Replacements in a nanobody against CutA

The target is the divalent-cation tolerance protein CutA.

Target sequence: MATTTGTGESATTGGEYSVAFVTTPDSAVATKLARQLVERKLVACVNIIPGLTSIYAWEDKVNEDPEVLMMIKTRTARVEEVIRFVRESHPYSVAEVIAMPIAAGNAPYLDWIGKTVPGGGAGTV

Starting nanobody: EVQLLESGGGLVQPGGSLRLSCAASGFTFSSYFMSWVRQAPGKGPEWVSGISASGSITYYARSVEGRFTISRDNSKNTLYLQMNSLRAEDTAVYYCAKGGPGPGPSHFLYFDHRGQGTLVTVSS

Backbone model:
């Protein structure tokens, strides 16, 4: 639940909502993951951003790969489920899935995330 | 210990079909992404197809999309590859692998575990 603290439609959150990032080898993989995440109601929205160049060290070599970035918006309570889903479904053996809380945002948009993504319950132990 | 045993390879004419199987043991099969990798004579390994732990998402290399179908039966700990419309360039040893390629598209050689492979020969 977002708490409105300023004027107008802005809200400062207590960390109830998060943005997560996932990299994929191409848009087809990103689209497949994104559709499943949304259809399962694990996330509210995934932006698929092409044109990423990833530079990283692996096995003592510097690699340079074209990739795609997924920007995911969801409830913080669902982030662990998102990480597990991506780990189990992503073609990379060491997939990038990282998240951070949203500190503030447009209150109607944050409310929409909350209405779209049920509170955590499924798959939680 | 992880064990992967491929079967179903053989000699087939172009345009033919084969179904590969991989029996898995020594790990919780239903919790892992699984892949098929092939290696043609004199060439490096090529990732062919992958499937999510649940089986709900499948992935294919462009060279096989539309012709090959990956599937899994988590109750039998078995991975499958249905290969249709086979071509000479599909000739290779096919390996079942736990997991996907490494952290990027350039690292198809990095698999924690793979089987001993099954030979598919497509000959006119």

All structures and binding outcomes here are computed predictions, not measurements.

Predicted engagement of the target falls sharply with Y59I (numbering is sequential along each chain). In the starting design, our initial baseline, CDR2 Tyr59 rests against target Val29, Lys32 and Pro91 and hydrogen-bonds to the Ser89 backbone. The mutant cannot be placed reliably, perhaps because isoleucine lacks both the ring and the hydroxyl.

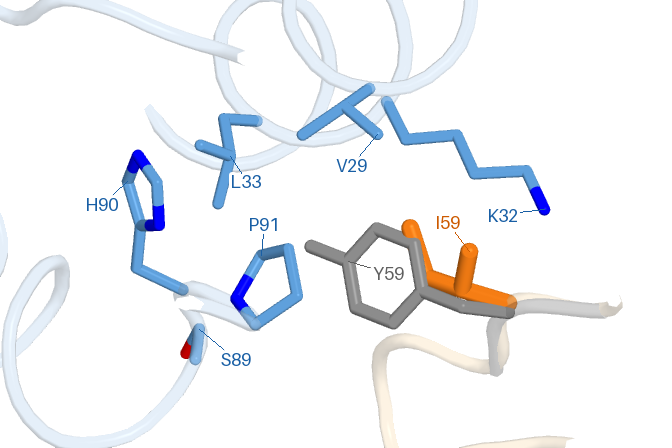
Y59I is overlaid on the baseline pose, with the old side chain gray, the new one orange, and target residues including Val29, Lys32, Ser89 and Pro91 blue. The close-ups each come from a single predicted structure, whose polar contacts are dashed; the text follows the consensus of the predictions, so the two can differ.

If G100T is made, the nanobody is expected to bind far worse. CDR3 Gly100 only grazes target Pro91 and Ser93, yet threonine leaves no dependable pose. The loop may need glycine's small size or backbone freedom.

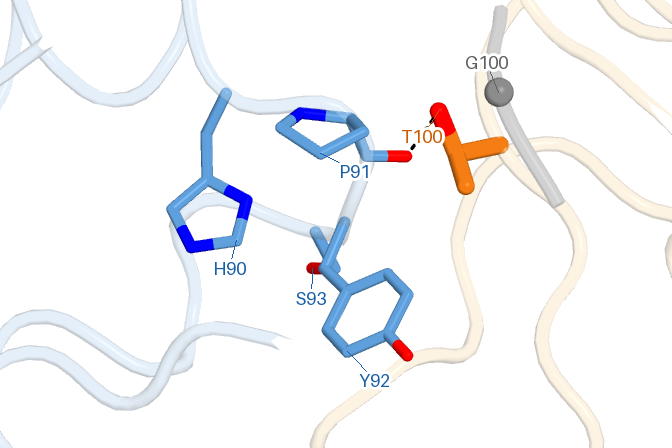
G100T is shown with target His90, Pro91, Tyr92 and Ser93.

Versus the baseline, G100L+G102E binds far worse in the model. Both glycines lie lightly against the target's Pro91 to Ser93 stretch. Side chains could crowd this approach, but the mutant's placement is uncertain and the two effects cannot be separated.

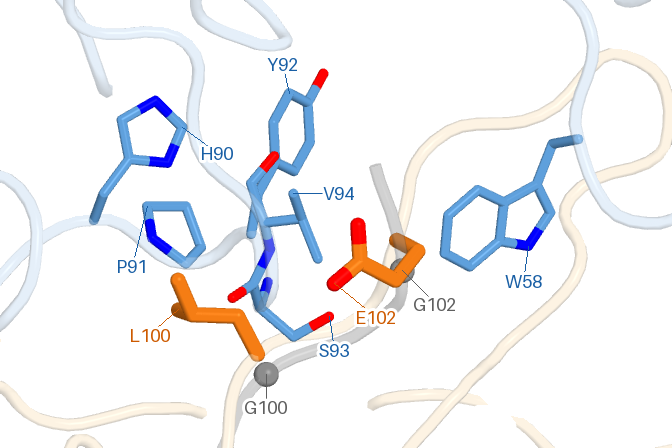
G100L+G102E is overlaid on the baseline pose near target Trp58 and His90 through Val94.

The prediction for S56T+Y110I is poorer binding. CDR2 Ser56 hydrogen-bonds to target Arg40, while CDR3 Tyr110 brushes target Ser93. Without a trustworthy mutant pose, the contacts cannot say which replacement is responsible.

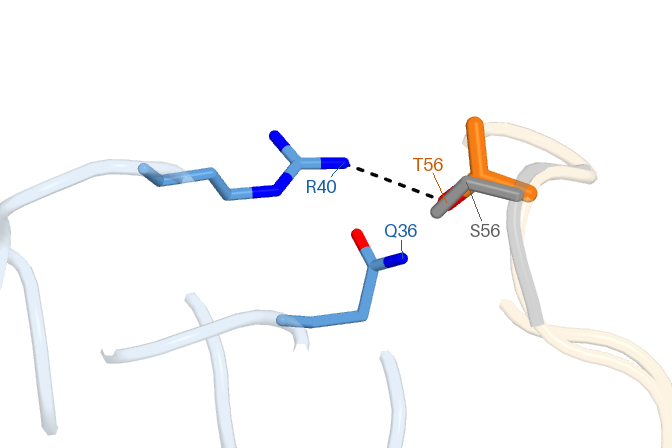
S56T is shown with target Gln36 and Arg40.

The P101G+Y110H mutant probably binds better, according to the model. CDR3 Pro101 bonds through its backbone to target Ser93, whereas Gly101 bonds to the backbone of target Pro91. His110 only brushes Ser93, as tyrosine does, and binder Pro105 gains contact with target Glu67. A more flexible loop may settle more comfortably, though neither replacement is tested alone. Both join the baseline.

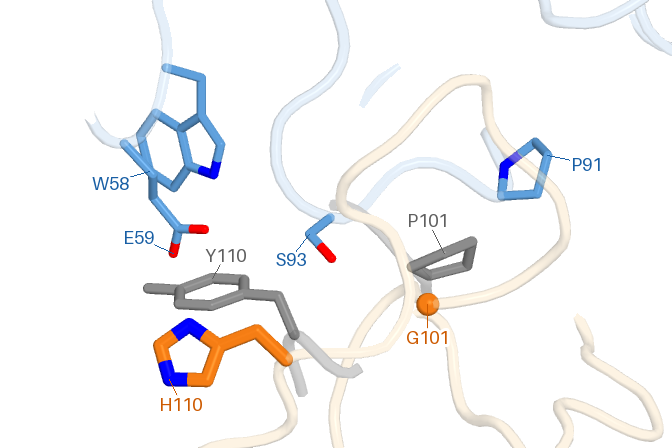
P101G+Y110H is shown with target Trp58, Glu59, Pro91 and Ser93.

When F33Y+H107S is applied, modelled binding weakens greatly. CDR1 Phe33 sits against target Ser89, His90 and Pro91, and CDR3 His107 touches and hydrogen-bonds to target Trp58. No reliable pose emerges. Burying a new hydroxyl or losing the histidine ring could each be costly.

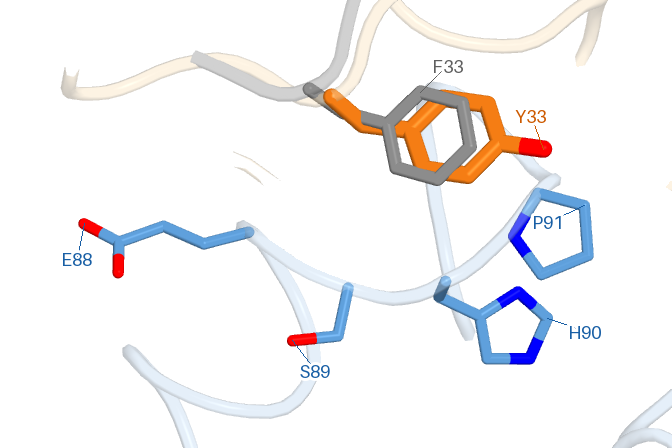
F33Y is shown with target Glu88 through Pro91.

Predicted engagement strengthens with S106R. CDR3 Ser106 hydrogen-bonds to target Tyr56 and Asp65. Arginine instead forms salt bridges with target Glu67 and Glu96, hydrogen-bonds to Thr23, and lies against Tyr56 while bonding to it through the backbone. A long, positive side chain seems well suited to this acidic patch. Elsewhere, binder Ile57 gains packing with target Leu33, binder Tyr59 with target Ser89, and the backbone of binder Phe108 bonds to target Ser93. S106R is carried forward.

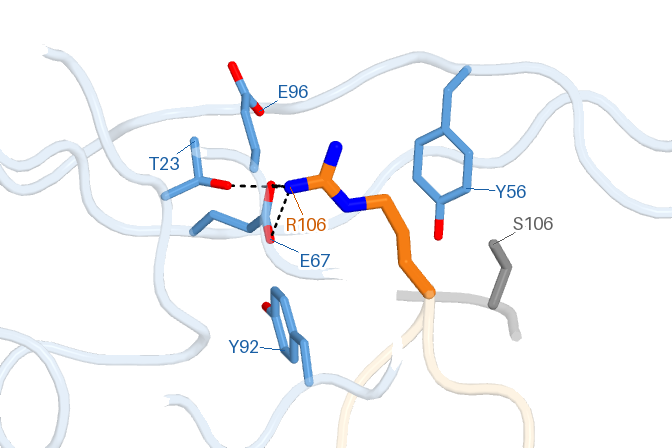
S106R is shown with the earlier binder overlaid on the new pose, beside target Thr23, Tyr56, Glu67, Tyr92 and Glu96.

If S54W+G100S is made, binding is expected to be far worse. CDR2 Ser54 lightly touches target Arg40, and binder Gly100 skims target Pro91 to Ser93. The mutant has no convincing pose. This fits the earlier sensitivity of position 100, although the bulky tryptophan may contribute.

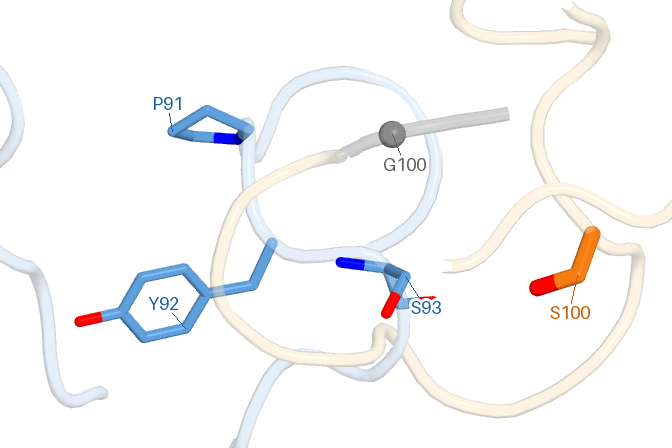
G100S is overlaid on the baseline pose near target Pro91, Tyr92 and Ser93.

Compared with the baseline, F33L is predicted to bind worse. Binder Phe33 spans target Glu88 through Pro91, but leucine reaches only Ser89 and His90. Binder Pro105 also loses its backbone bond to target Tyr56, while binder His110 gains contact with target Ser93. Hydrophobicity alone apparently cannot replace the broad ring.

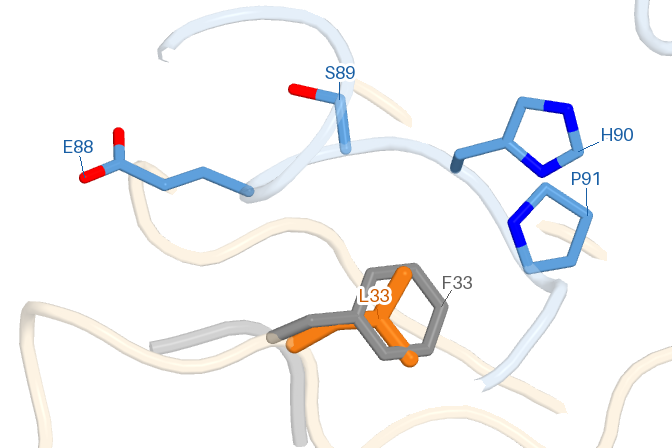
F33L is shown with target Glu88, Ser89, His90 and Pro91.

The bottom line on P105R is much poorer predicted binding. CDR3 Pro105 nestles against target Tyr56 and Asp65, with a backbone bond to Tyr56. Arginine lies along target Asp65, Glu67 and Tyr92 and makes hydrogen bonds with Pro66 and Tyr92, but the pose shifts. Despite new contacts from binder Gly100 and His107, some CDR2 packing disappears, as does the backbone bond between binder Gly102 and target Pro91. Proline may hold the loop in a useful shape.

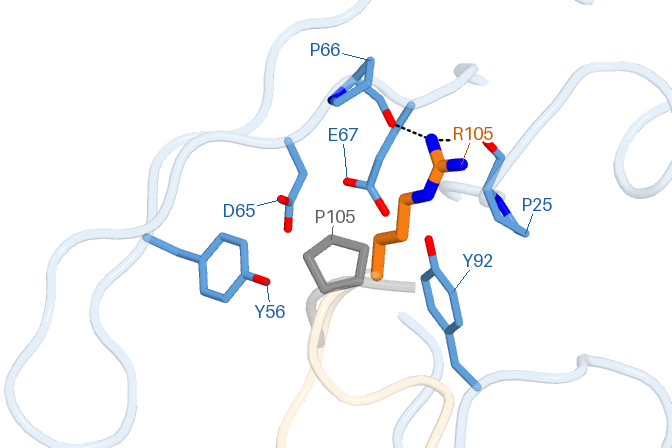
P105R is shown with target residues including Tyr56, Asp65, Pro66, Glu67 and Tyr92.

The I57Y mutant probably binds far worse, going by the model. CDR2 Ile57 fits among Lys32, Leu33, Gln36 and Phe85 on the target's helices. Tyrosine gives no dependable pose and may simply be too large for that space.

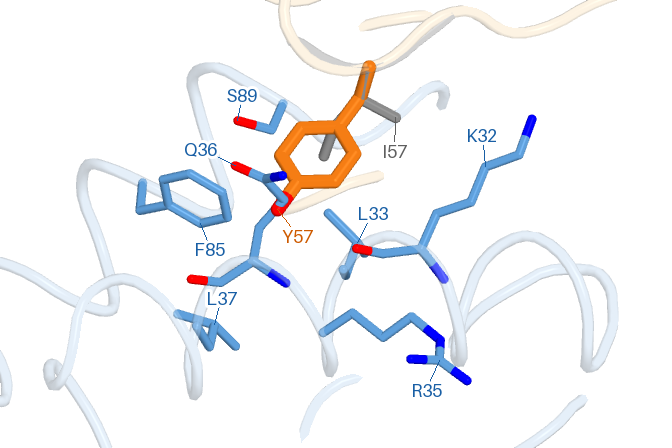
I57Y is overlaid on the baseline pose among target residues including Lys32, Leu33, Gln36 and Phe85.

With S52K+Y59E applied, the hold on the target is expected to weaken drastically. Binder Ser52 leans on target Ser89, while binder Tyr59 covers target Val29, Ser89 and Pro91 and bonds to the Ser89 backbone. The mutant cannot be positioned with confidence. Charges are plausibly hard to accommodate in this closely packed area.

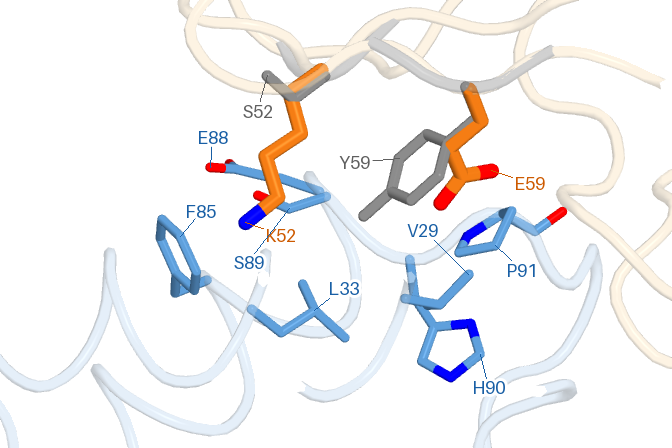
S52K+Y59E is overlaid on the baseline pose near target residues including Val29, Phe85, Ser89 and Pro91.

Computed engagement drops steeply with I57L+G101E, and no reliable pose remains. Leucine changes the branching of the side chain facing target Lys32, Leu33, Gln36 and Phe85. Glutamate may hinder the backbone bond from binder position 101 to target Pro91. Either could account for the loss.

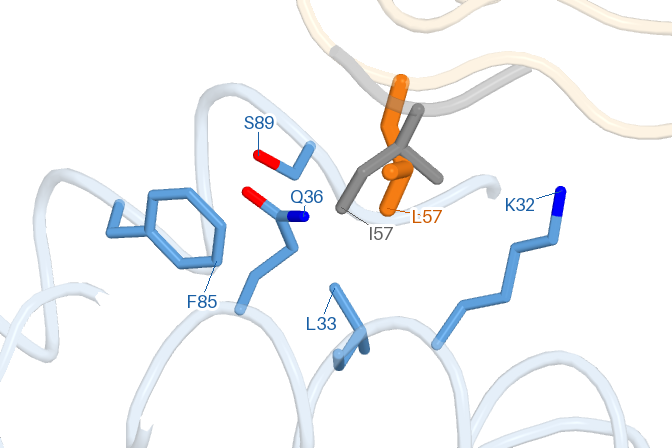
I57L is shown with target Lys32, Leu33, Gln36, Phe85 and Ser89.

If G100E is made, the model has the nanobody binding far worse. Where glycine skims target Pro91 to Ser93, glutamate grazes only Ser93, and the pose moves. Binder Gly101 and Gly102 lose their backbone bonds to target Pro91, and binder Ile57 leaves target Leu33. New contacts from binder Pro103 to target Trp58 and binder Arg106 to target Asn63 apparently do not compensate.

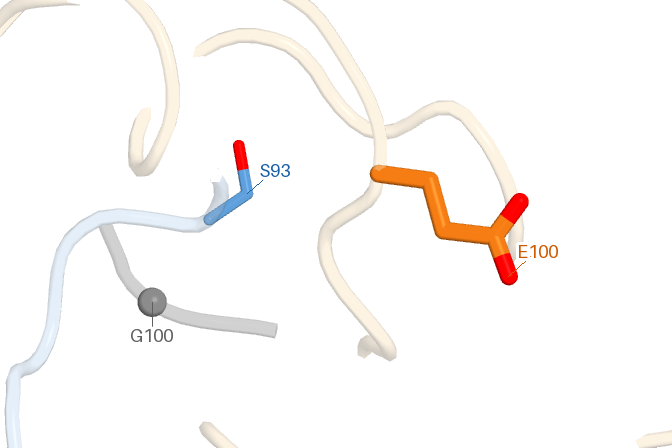
G100E is shown beside target Ser93, with the earlier binder overlaid on the new pose.

Versus the baseline, S54D is predicted to bind better. Serine hardly reaches target Arg40, whereas aspartate forms a salt bridge with it. This small, complementary charge seems to outweigh the lost packing between binder Tyr59 and target Ser89. S54D joins the baseline.

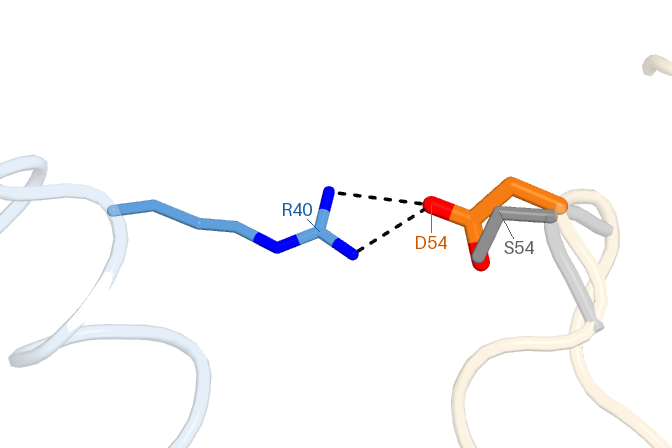
S54D is shown with target Arg40.

For G100K+G101E, the computed verdict is much poorer binding. Lys100 presses against target Ser93, which glycine only brushes. However, Glu101 has no stable target contact, and binder positions 101 and 102 both lose their backbone bonds to target Pro91. Added side-chain contact looks like a poor trade for that backbone pairing.

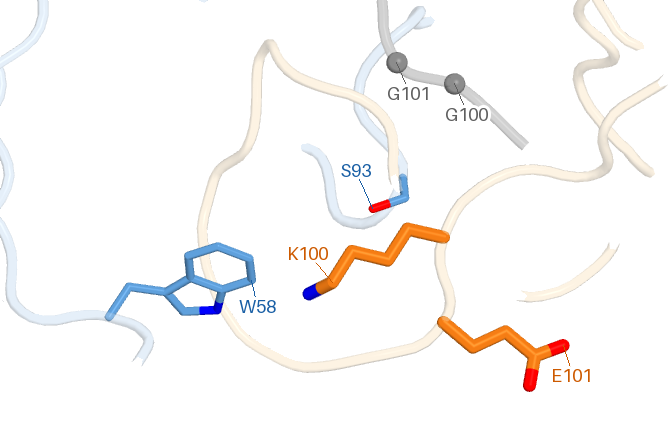
G100K+G101E is shown near target Trp58 and Ser93, with the earlier binder overlaid on the new pose.

The G100R mutant probably binds far worse, the model suggests. Arginine replaces glycine's light touch with hydrogen bonds to the backbones of target Arg87 and His90, but binder Gly102 again loses its bond to target Pro91. Since neutral, negative and positive replacements all fare badly here, space or loop geometry is a likelier cause than charge.

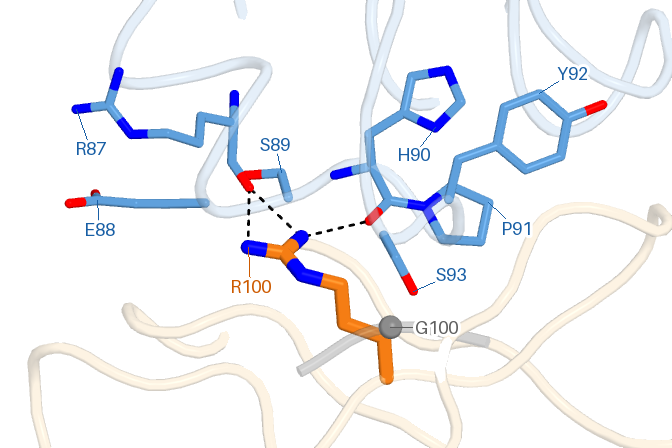
G100R is shown with target Arg87 through Ser93.

The best design overall is S54D+P101G+S106R+Y110H, which has a confidently modelled interface and is predicted to bind far better than the start.

Final nanobody: EVQLLESGGGLVQPGGSLRLSCAASGFTFSSYFMSWVRQAPGKGPEWVSGISADGSITYYARSVEGRFTISRDNSKNTLYLQMNSLRAEDTAVYYCAKGGGGPGPRHFLHFDHRGQGTLVTVSS

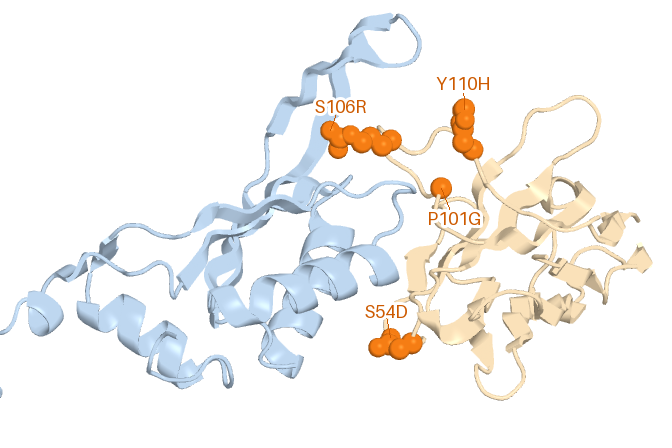
The final complex is shown with the target pale blue, the binder pale orange, and side chains that differ from the start as orange spheres.

Against CutA, the predictions favor a binder that surrounds target Glu88 to Pro91 with aromatic rings and backbone hydrogen bonds. Binder Phe33 and Tyr59 supply the rings, Ala53, Gly101 and Gly102 supply the backbone, and Ile57 fits against the neighboring target helices. To either side, they favor complementary charges: aspartate at binder position 54 for target Arg40, which binder Ser56 also contacts, and arginine at 106 for target Glu67, the salt bridge it retains in the final model.

In CDR3, they favor glycines at 100 to 102 and proline at 105, with binder Phe108 resting against target Trp58. They disfavor adding a side chain at 100, removing the rings at 33 or 59, or placing a bulky ring at 57. Above all, they discourage gaining side-chain contacts at the cost of the backbone pairing with target Pro91.